Reshaping a minibinder for an Mrr domain protein

The binder covers a patch of strands, loops and flanking helices, where aromatic and other nonpolar side chains lie among charged ones. This surface belongs to a type IV restriction endonuclease Mrr domain-containing protein from environmental samples, and the sequence may be just one of its domains. Every verdict on binding comes from a computed model, so neither structures nor outcomes are measured.

Target: MKNNELGDWGEKQTHRVLKKNGFDAYRSPGSRGPADIPAFKDEDKKWMVQVKARNNDDGILLNRNEIIKLVNHASKYGCTAVVAKLLPHTEQILNDRSNQRDPNDSGRIINNLGNYIGDDVGNGFLLTFYDIENNQRLEP

Starting binder: MSDVEAIRRYLEELKKDPSKRELAEELLRGAEDRDLEDIKAMLKVAIRMLGPGGISEEIAARILAAGLTEEEFKEIIREAAR

The predicted pose of the binder on its target:
């Protein structure tokens, strides 16, 4: 998939997964701020999401300036600064026998303790969400 | 108060507050190219992220539950953009 198509596709998949999990969410027009998808589920899940999709697992997804801008923007609205990562890791993650598809939602991947890992969004891509201030994986 | 009037008041409150200008411009600029589901999501997110912004919780709840058509929403947004 070409790089310019990957970014748009990644936002569409992220938006779909957020809506599936009960968020009200919209894709922001790309020129107005650091967040790609403002999203709200409840008082504990108010997210300003920036989407980063890569064909390979190399390097820094966001530089320091991008992180600062996203954090400041999210803070202005009382939201969590969230990065949605789309990386070609689905096969790798499922090759670990301790991981499995959630029997109640086959797009979700969980570990052997039942803890959320990410969403298989197709084309070999795994979607994961991170609170970038606290460097913690989030579940949508 | 009608659903139309509640939305108008919310949009007017956004326009008055310079700190909310970015979101107000996003709502006004983006609505013509979006369907009803997206317009509703934009309004719901805006209200929930920015708080009532000078409107009561009752008015905010009415906006979140509004049953307007796509064209009715777009017309309200066009009026607010003038």
């Amino acid at each position: 998939m070409k790089n310019n198509e990957l970014g748009d596709w990644g936002e569409k998949q992220t938006h779909r997964v957020l809506k599936k999990n009960g968020f009200d969410a919209y894709r922001s027009p790309g020129s107005r701020g650091p967040a790609d998808i403002p999203a709200f589920k409840d008082e504990d899940k108010k997210w300003m999401v920036q989407v980063k999709a890569r064909n390979n697992d190399d390097g820094i997804l966001l530089n320091r300036n991008e992180i600062i801008k996203l954090v400041n923007h999210a803070s202005k609205y009382g939201c969590t600064a969230v990065v949605a990562k789309l990386l070609p890791h689905t096969e790798q993650i499922l090759n670990d026998r301790s991981n499995q598809r959630d029997p109640n939602d086959s797009g979700r991947i969980i570990n052997n303790l039942g803890n959320y890992i990410g969403d298989d969004v197709g084309n070999g891509f795994l979607l994961t969400f991170y609170d970038i201030e606290n460097n913690q994986r989030l579940e949508p | 108060m009608s659903d139309v009037e509640a939305i108008r008041r919310y949009l007017e409150e956004l326009k008055k507050d310079p700190s909310k200008r970015e979101l107000a411009e996003e709502l006004l600029r983006g609505a013509e190219d979006r369907d009803l589901e997206d317009i509703k999501a934009m309004l719901k997110v805006a209200i929930r992220m920015l708080g009532p912004g000078g409107i009561s919780e009752e008015i905010a709840a009415r906006i979140l539950a509004a049953g307007l058509t796509e064209e009715e929403f777009k017309e309200i947004i066009r009026e607010a953009a003038r």

All swaps are in the 82-residue binder. Each trial is built on and compared with the working design, the best one so far.

1. Problem: Lys44, in the binder's third helix, rests against the target's Asp24. What follows from changing lysine 44 to aspartate? Solution: The swap is expected to reduce affinity sharply. No reliable bound arrangement emerges, probably because two negative charges now face each other.

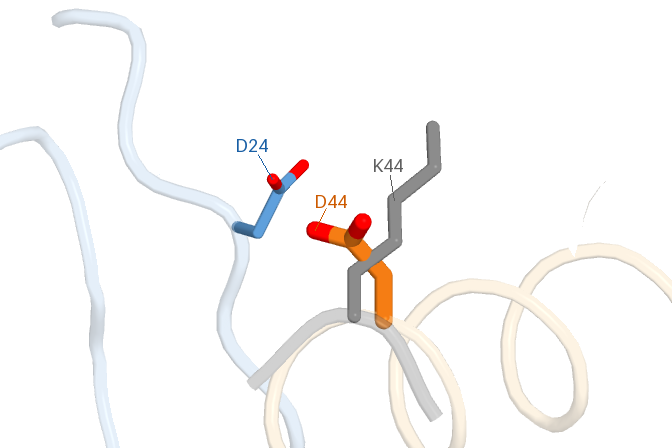
Lysine 44 to aspartate beside the target's Asp24, with the old side chain gray, the new one orange and target residues blue. Here and below, any dashes link polar atoms that lie close in one sampled model; a bond that most other predictions lack is treated as absent in the text.

2. Problem: In the same helix, Glu37 forms a salt bridge with the target's Lys19, and Leu50 lies against its Tyr77. How do glutamate 37 to aspartate and leucine 50 to lysine fare together? Solution: They are predicted to weaken binding greatly, and the binder's placement becomes uncertain. A shorter acid may fall short of Lys19, or a charge may suit the ring poorly.

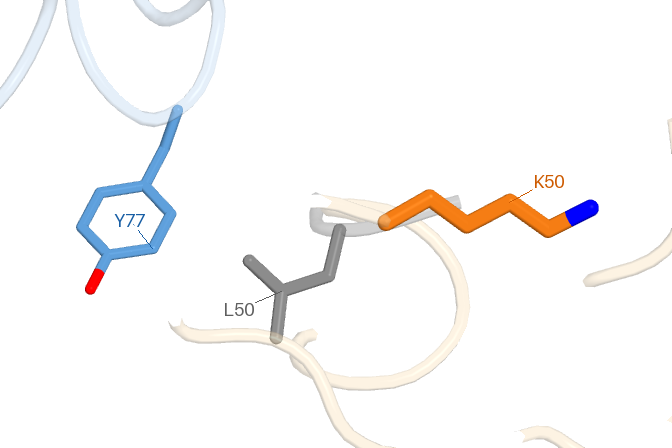
Leucine 50 to lysine, with the target's Tyr77.

3. Problem: What about glutamate 37 to glutamine, which keeps the length of the side chain facing the target's Lys19? Solution: This is predicted to impair binding. The model finds no dependable docking, which suggests that the salt bridge matters, since a neutral amide cannot form one.

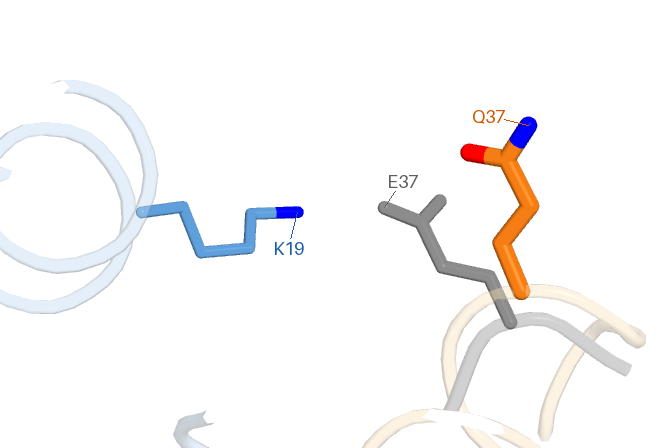
Glutamate 37 to glutamine, with the target's Lys19.

4. Problem: Met49, in the third helix, sits on the target's Pro38, Ala39, Met48 and Cys79, while Leu64, in the fourth, makes no lasting contact. What do methionine 49 to phenylalanine and leucine 64 to glutamate bring? Solution: The pair is expected to enhance affinity greatly, and both swaps enter the working design. Phe49 keeps those partners and adds the target's Phe40 and Lys46, while Glu64 stays clear. The binder's Glu57 also nears the like-charged target Glu43. A ring filling this largely nonpolar site is the likelier cause, though neither swap is tested alone.

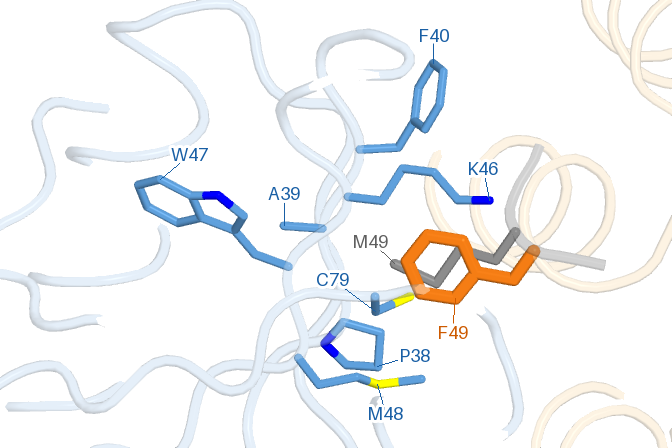
Methionine 49 to phenylalanine among the target's Pro38, Ala39, Phe40, Lys46, Met48 and Cys79.

5. Problem: Ala41, in the third helix, only grazes the target's Asp24 and Ala25. What is the effect of alanine 41 to tryptophan? Solution: Binding is predicted to weaken severely. No convincing complex forms, perhaps because the gap is too narrow for a double ring.

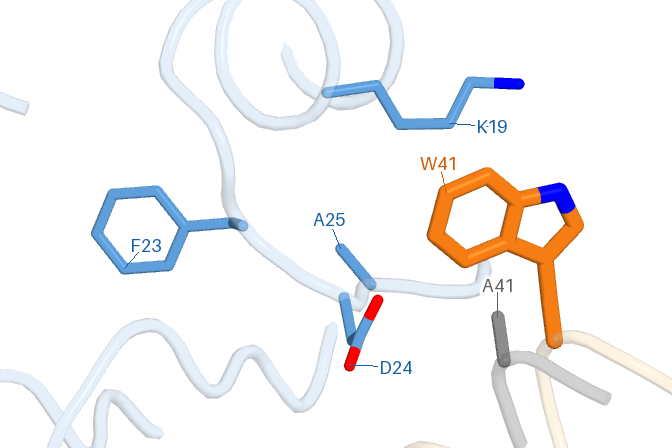
Alanine 41 to tryptophan near the target's Lys19, Phe23, Asp24 and Ala25.

6. Problem: Lys44 now makes a salt bridge with the target's Asp24, and Phe49 occupies the site around its Pro38 and Met48. What happens with lysine 44 to tyrosine plus phenylalanine 49 to glycine? Solution: A steep reduction in affinity is expected, with no trustworthy pose. Losing the charge pair or emptying the nonpolar site could each explain it.

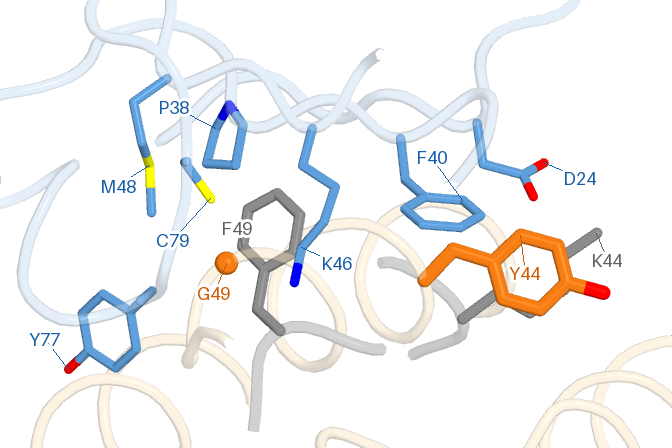
Lysine 44 to tyrosine and phenylalanine 49 to glycine, laid onto the earlier pose, with the target's Asp24, Pro38, Phe40 and Met48.

7. Problem: Lys20, in the second helix, brushes the target's Tyr77, and the loop residue Arg34 hydrogen-bonds to the backbone of the target's Arg27. How does the design respond to lysine 20 to arginine and arginine 34 to glutamate? Solution: Together they are predicted to impair binding badly. Neither new residue holds a contact, and the binder's Glu22 loses its salt bridge to the target's Lys76. Either lost bond may contribute.

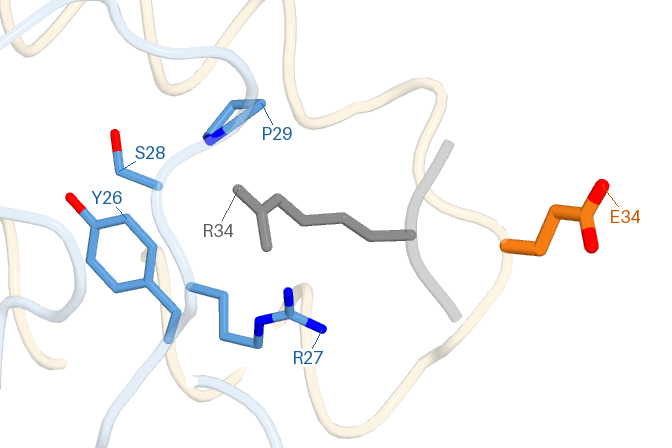
Arginine 34 to glutamate beside the target's Tyr26, Arg27, Ser28 and Pro29.

8. Problem: Leu23, in the second helix, leans on the target's Tyr77, and Lys44 pairs with its Asp24. Where do leucine 23 to tyrosine and lysine 44 to proline lead? Solution: Affinity is expected to be much reduced, and the binder finds no clear seat. Proline removes the charge and probably distorts the helix, while tyrosine may crowd the interface.

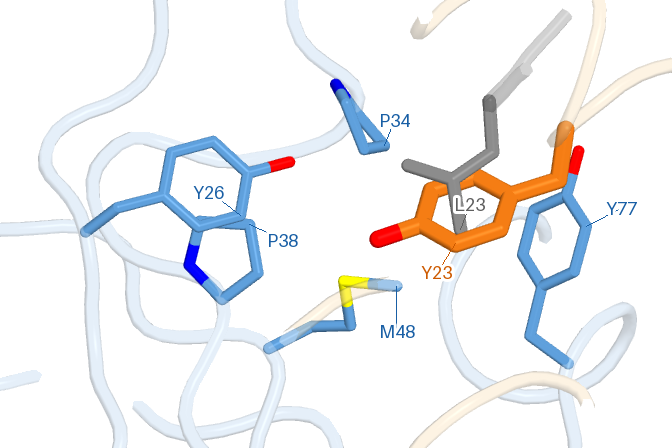
Leucine 23 to tyrosine near the target's Tyr26, Pro38 and Tyr77.

9. Problem: Consider lysine 44 to arginine, opposite the target's Asp24, with leucine 50 to phenylalanine, against its Tyr77. What results? Solution: The combination is predicted to weaken binding. Both new residues keep their predecessors' contacts, but the bridge from the binder's Glu22 to the target's Lys76 disappears, as do two close approaches of like charges. The larger side chains may shift the binder.

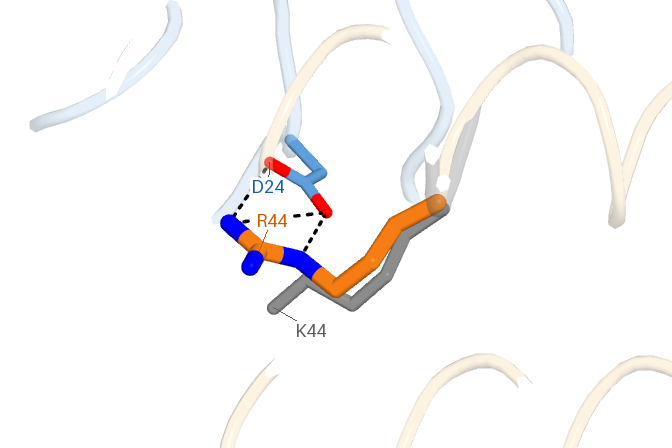
Lysine 44 to arginine, with the target's Asp24.

10. Problem: Glu22, in the second helix, pairs with the target's Lys76, and Met42, in the third, lies on its Tyr26. What comes of glutamate 22 to tyrosine with methionine 42 to aspartate? Solution: These swaps are predicted to impair binding heavily, leaving the pose unresolved. One removes a charge pair and the other puts an acid against a ring, so either could be responsible.

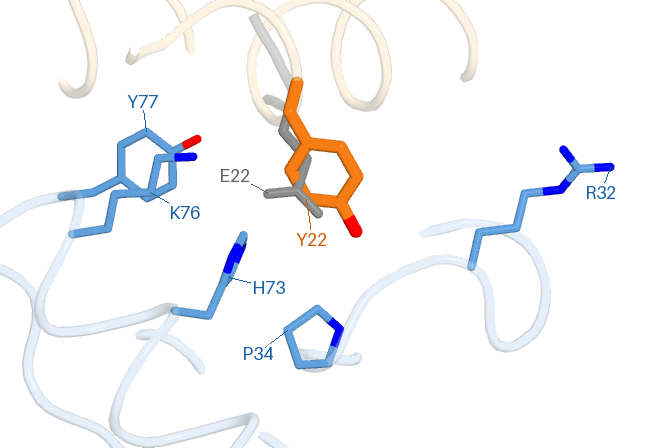
Glutamate 22 to tyrosine, laid onto the earlier pose, near the target's His73, Lys76 and Tyr77.

11. Problem: Glu22 reaches the target's Lys76, and Phe49 spans its strand residues. How do glutamate 22 to aspartate and phenylalanine 49 to valine compare? Solution: They are expected to reduce affinity substantially. Asp22 scarcely meets Lys76, and Val49 rests only on the target's Tyr77 and Cys79. Both side chains seem too short, though their shares cannot be separated.

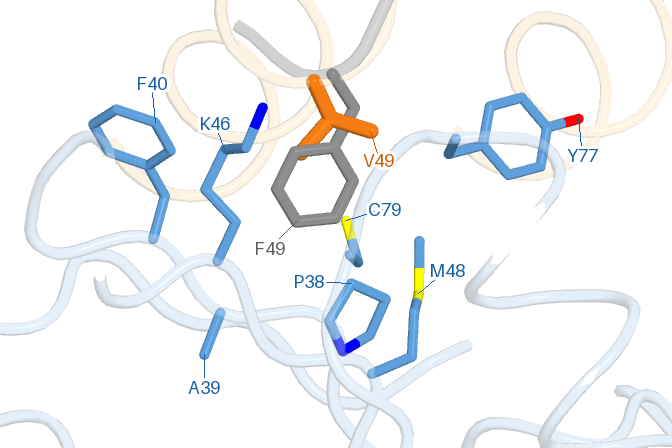
Phenylalanine 49 to valine among the target's Pro38, Phe40, Met48, Tyr77 and Cys79.

12. Problem: Met42 covers the target's Tyr26. What does methionine 42 to asparagine do alone? Solution: A large weakening of binding is predicted, without a credible docked structure. Like aspartate in trial 10, asparagine is short and polar, so the ring probably needs a longer, greasier partner.

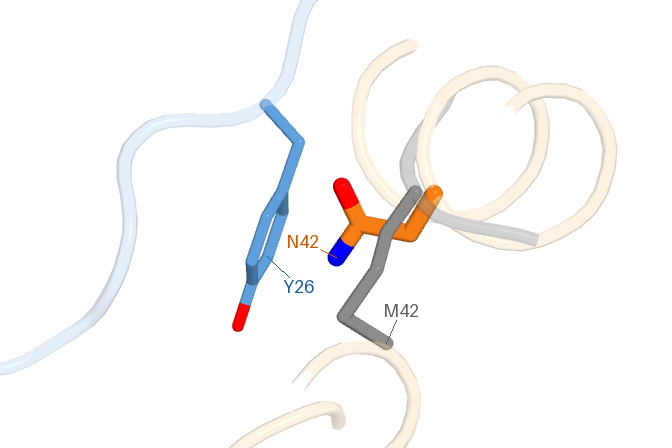
Methionine 42 to asparagine, with the target's Tyr26.

13. Problem: Glu26, in the second helix, hydrogen-bonds to the target's Ser28, and Leu50 meets its Tyr77. What about glutamate 26 to tryptophan with leucine 50 to phenylalanine? Solution: Binding is predicted to be greatly impaired. Trp26 spreads over the target's Ser28, Arg32, Gly33, Pro34 and Pro38, and Phe50 stays on Tyr77. The hydrogen bond is gone, and wider contact apparently does not make up for the pair's costs.

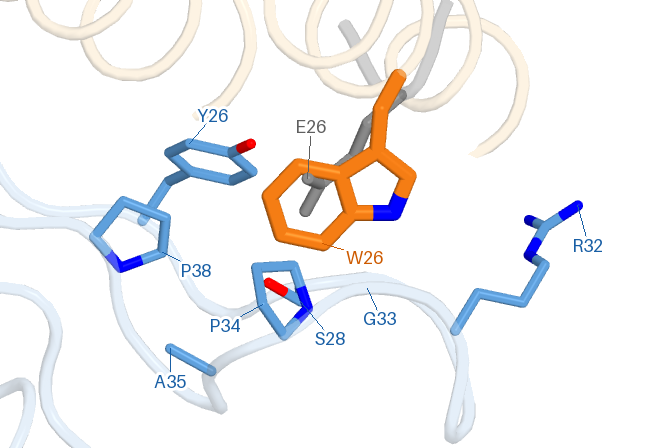
Glutamate 26 to tryptophan near the target's Ser28, Arg32, Gly33, Pro34 and Pro38.

14. Problem: How does leucine 50 to phenylalanine behave by itself, next to the target's Tyr77? Solution: It is expected to reduce affinity. Phe50 still lies against Tyr77, so the contacts offer no explanation. This swap may account for the loss in trial 9, while the larger loss in trial 13 points to Trp26 as an added cost.

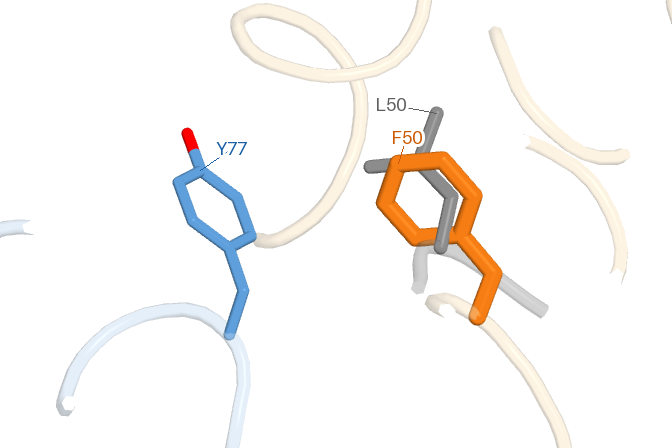
Leucine 50 to phenylalanine, with the target's Tyr77.

15. Problem: Val45, in the third helix, nestles among the target's Asp24, Tyr26, Pro38 and Ala39, and Leu50 touches its Tyr77. What follows from valine 45 to leucine and leucine 50 to glutamate? Solution: The prediction is for much weaker binding. Leu45 trades Asp24 and Pro38 for the target's Ala25 and Phe40, while Glu50 loses steady contact. Altered packing at either position could be the cause.

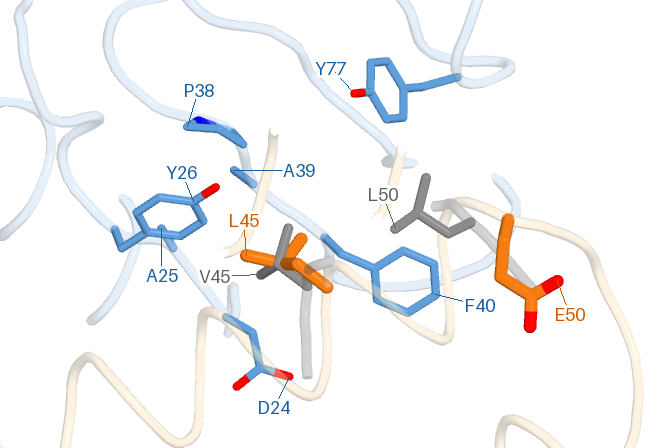
Valine 45 to leucine and leucine 50 to glutamate, with the target's Asp24, Tyr26, Pro38, Phe40 and Tyr77.

16. Problem: Gly30, in a binder loop, has no regular partner on the target. What is the effect of glycine 30 to asparagine? Solution: The swap is predicted to strengthen binding and joins the working design. Asn30 settles against the target's Pro29, probably adding contact where glycine has no side chain to offer.

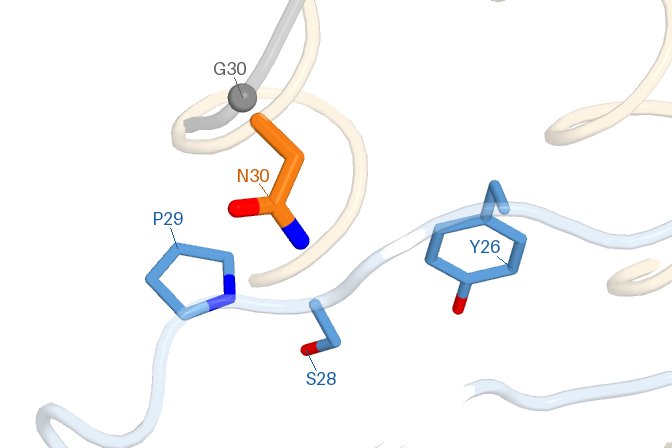
Glycine 30 to asparagine near the target's Tyr26, Ser28 and Pro29.

17. Problem: Leu23 now only skims the target's Tyr26 and Tyr77. How does leucine 23 to glycine fare? Solution: It is predicted to improve binding, and the working design adopts it. Gly23 hardly touches Tyr77, but the binder's Glu26 now lies against that tyrosine, hydrogen-bonds to it and forms a salt bridge with the target's Lys76. Removing bulk seems to make room for a neighbor, consistent with the possible crowding in trial 8.

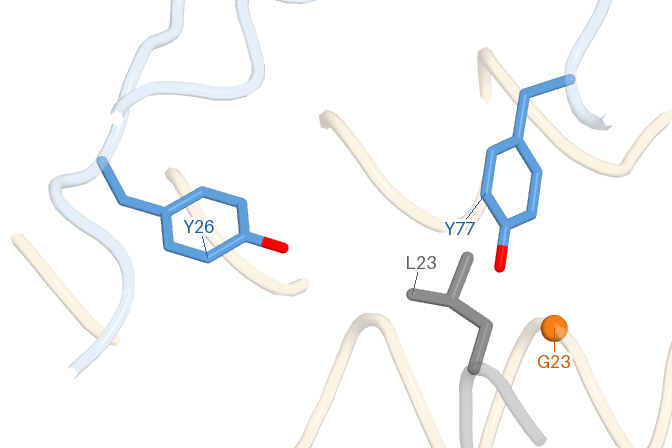
Leucine 23 to glycine, with the target's Tyr26 and Tyr77.

18. Problem: Val4, in the first helix, makes no steady contact, and Arg34 bonds to the backbone of the target's Arg27. What happens with valine 4 to threonine and arginine 34 to glutamine? Solution: Affinity is expected to be sharply reduced. Thr4 remains unengaged and Gln34 keeps the hydrogen bond, yet the binder's Glu26 and Phe49 lose their packing with the target's Tyr77 and Pro38, respectively. The swapped residues' own contacts do not explain this.

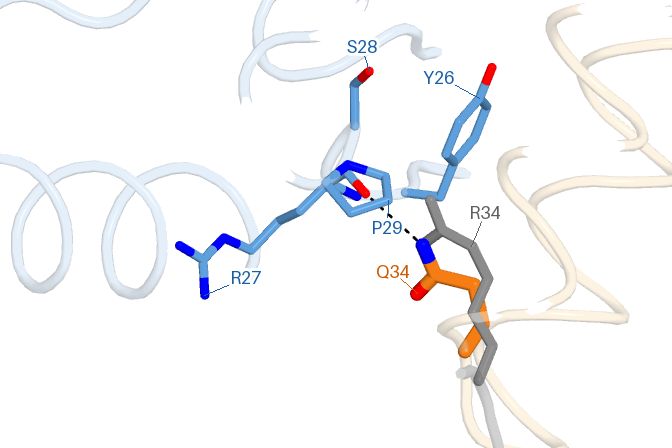
Arginine 34 to glutamine beside the target's Tyr26, Arg27, Ser28 and Pro29.

The best design overall comes from trial 17. It carries leucine 23 to glycine, glycine 30 to asparagine, methionine 49 to phenylalanine and leucine 64 to glutamate. Its interface is confidently modelled, and it is predicted to bind far more strongly than the starting binder.

Final binder: MSDVEAIRRYLEELKKDPSKREGAEELLRNAEDRDLEDIKAMLKVAIRFLGPGGISEEIAARIEAAGLTEEEFKEIIREAAR

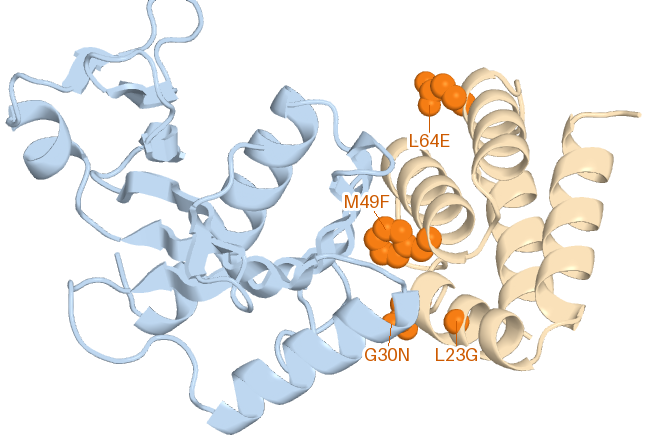
The whole final complex, with the target pale blue, the binder pale orange and side chains that differ from the start as orange spheres.

The predictions favor a nonpolar center on the binder's third helix: Phe49 in the site around the target's Pro38, Phe40 and Met48, Met42 and Val45 on its Tyr26, and Leu50 on its Tyr77. Around this they favor long, complementary charges, with the binder's Glu37 facing the target's Lys19, Lys44 facing Asp24, and Glu22 and Glu26 facing Lys76. The binder's Arg48 also pairs with the target's Glu43, though no trial tests it. Elsewhere on the binder, they favor glycine at 23, asparagine at 30 and retaining Arg34.

Single swaps argue against an acid at binder position 44, a neutral amide at 37, a short polar residue at 42 and large rings at 41 or 50. Paired swaps suggest, less firmly, avoiding small residues at 49, charges at 50, tryptophan at 26 and shortened acids at 22 or 37.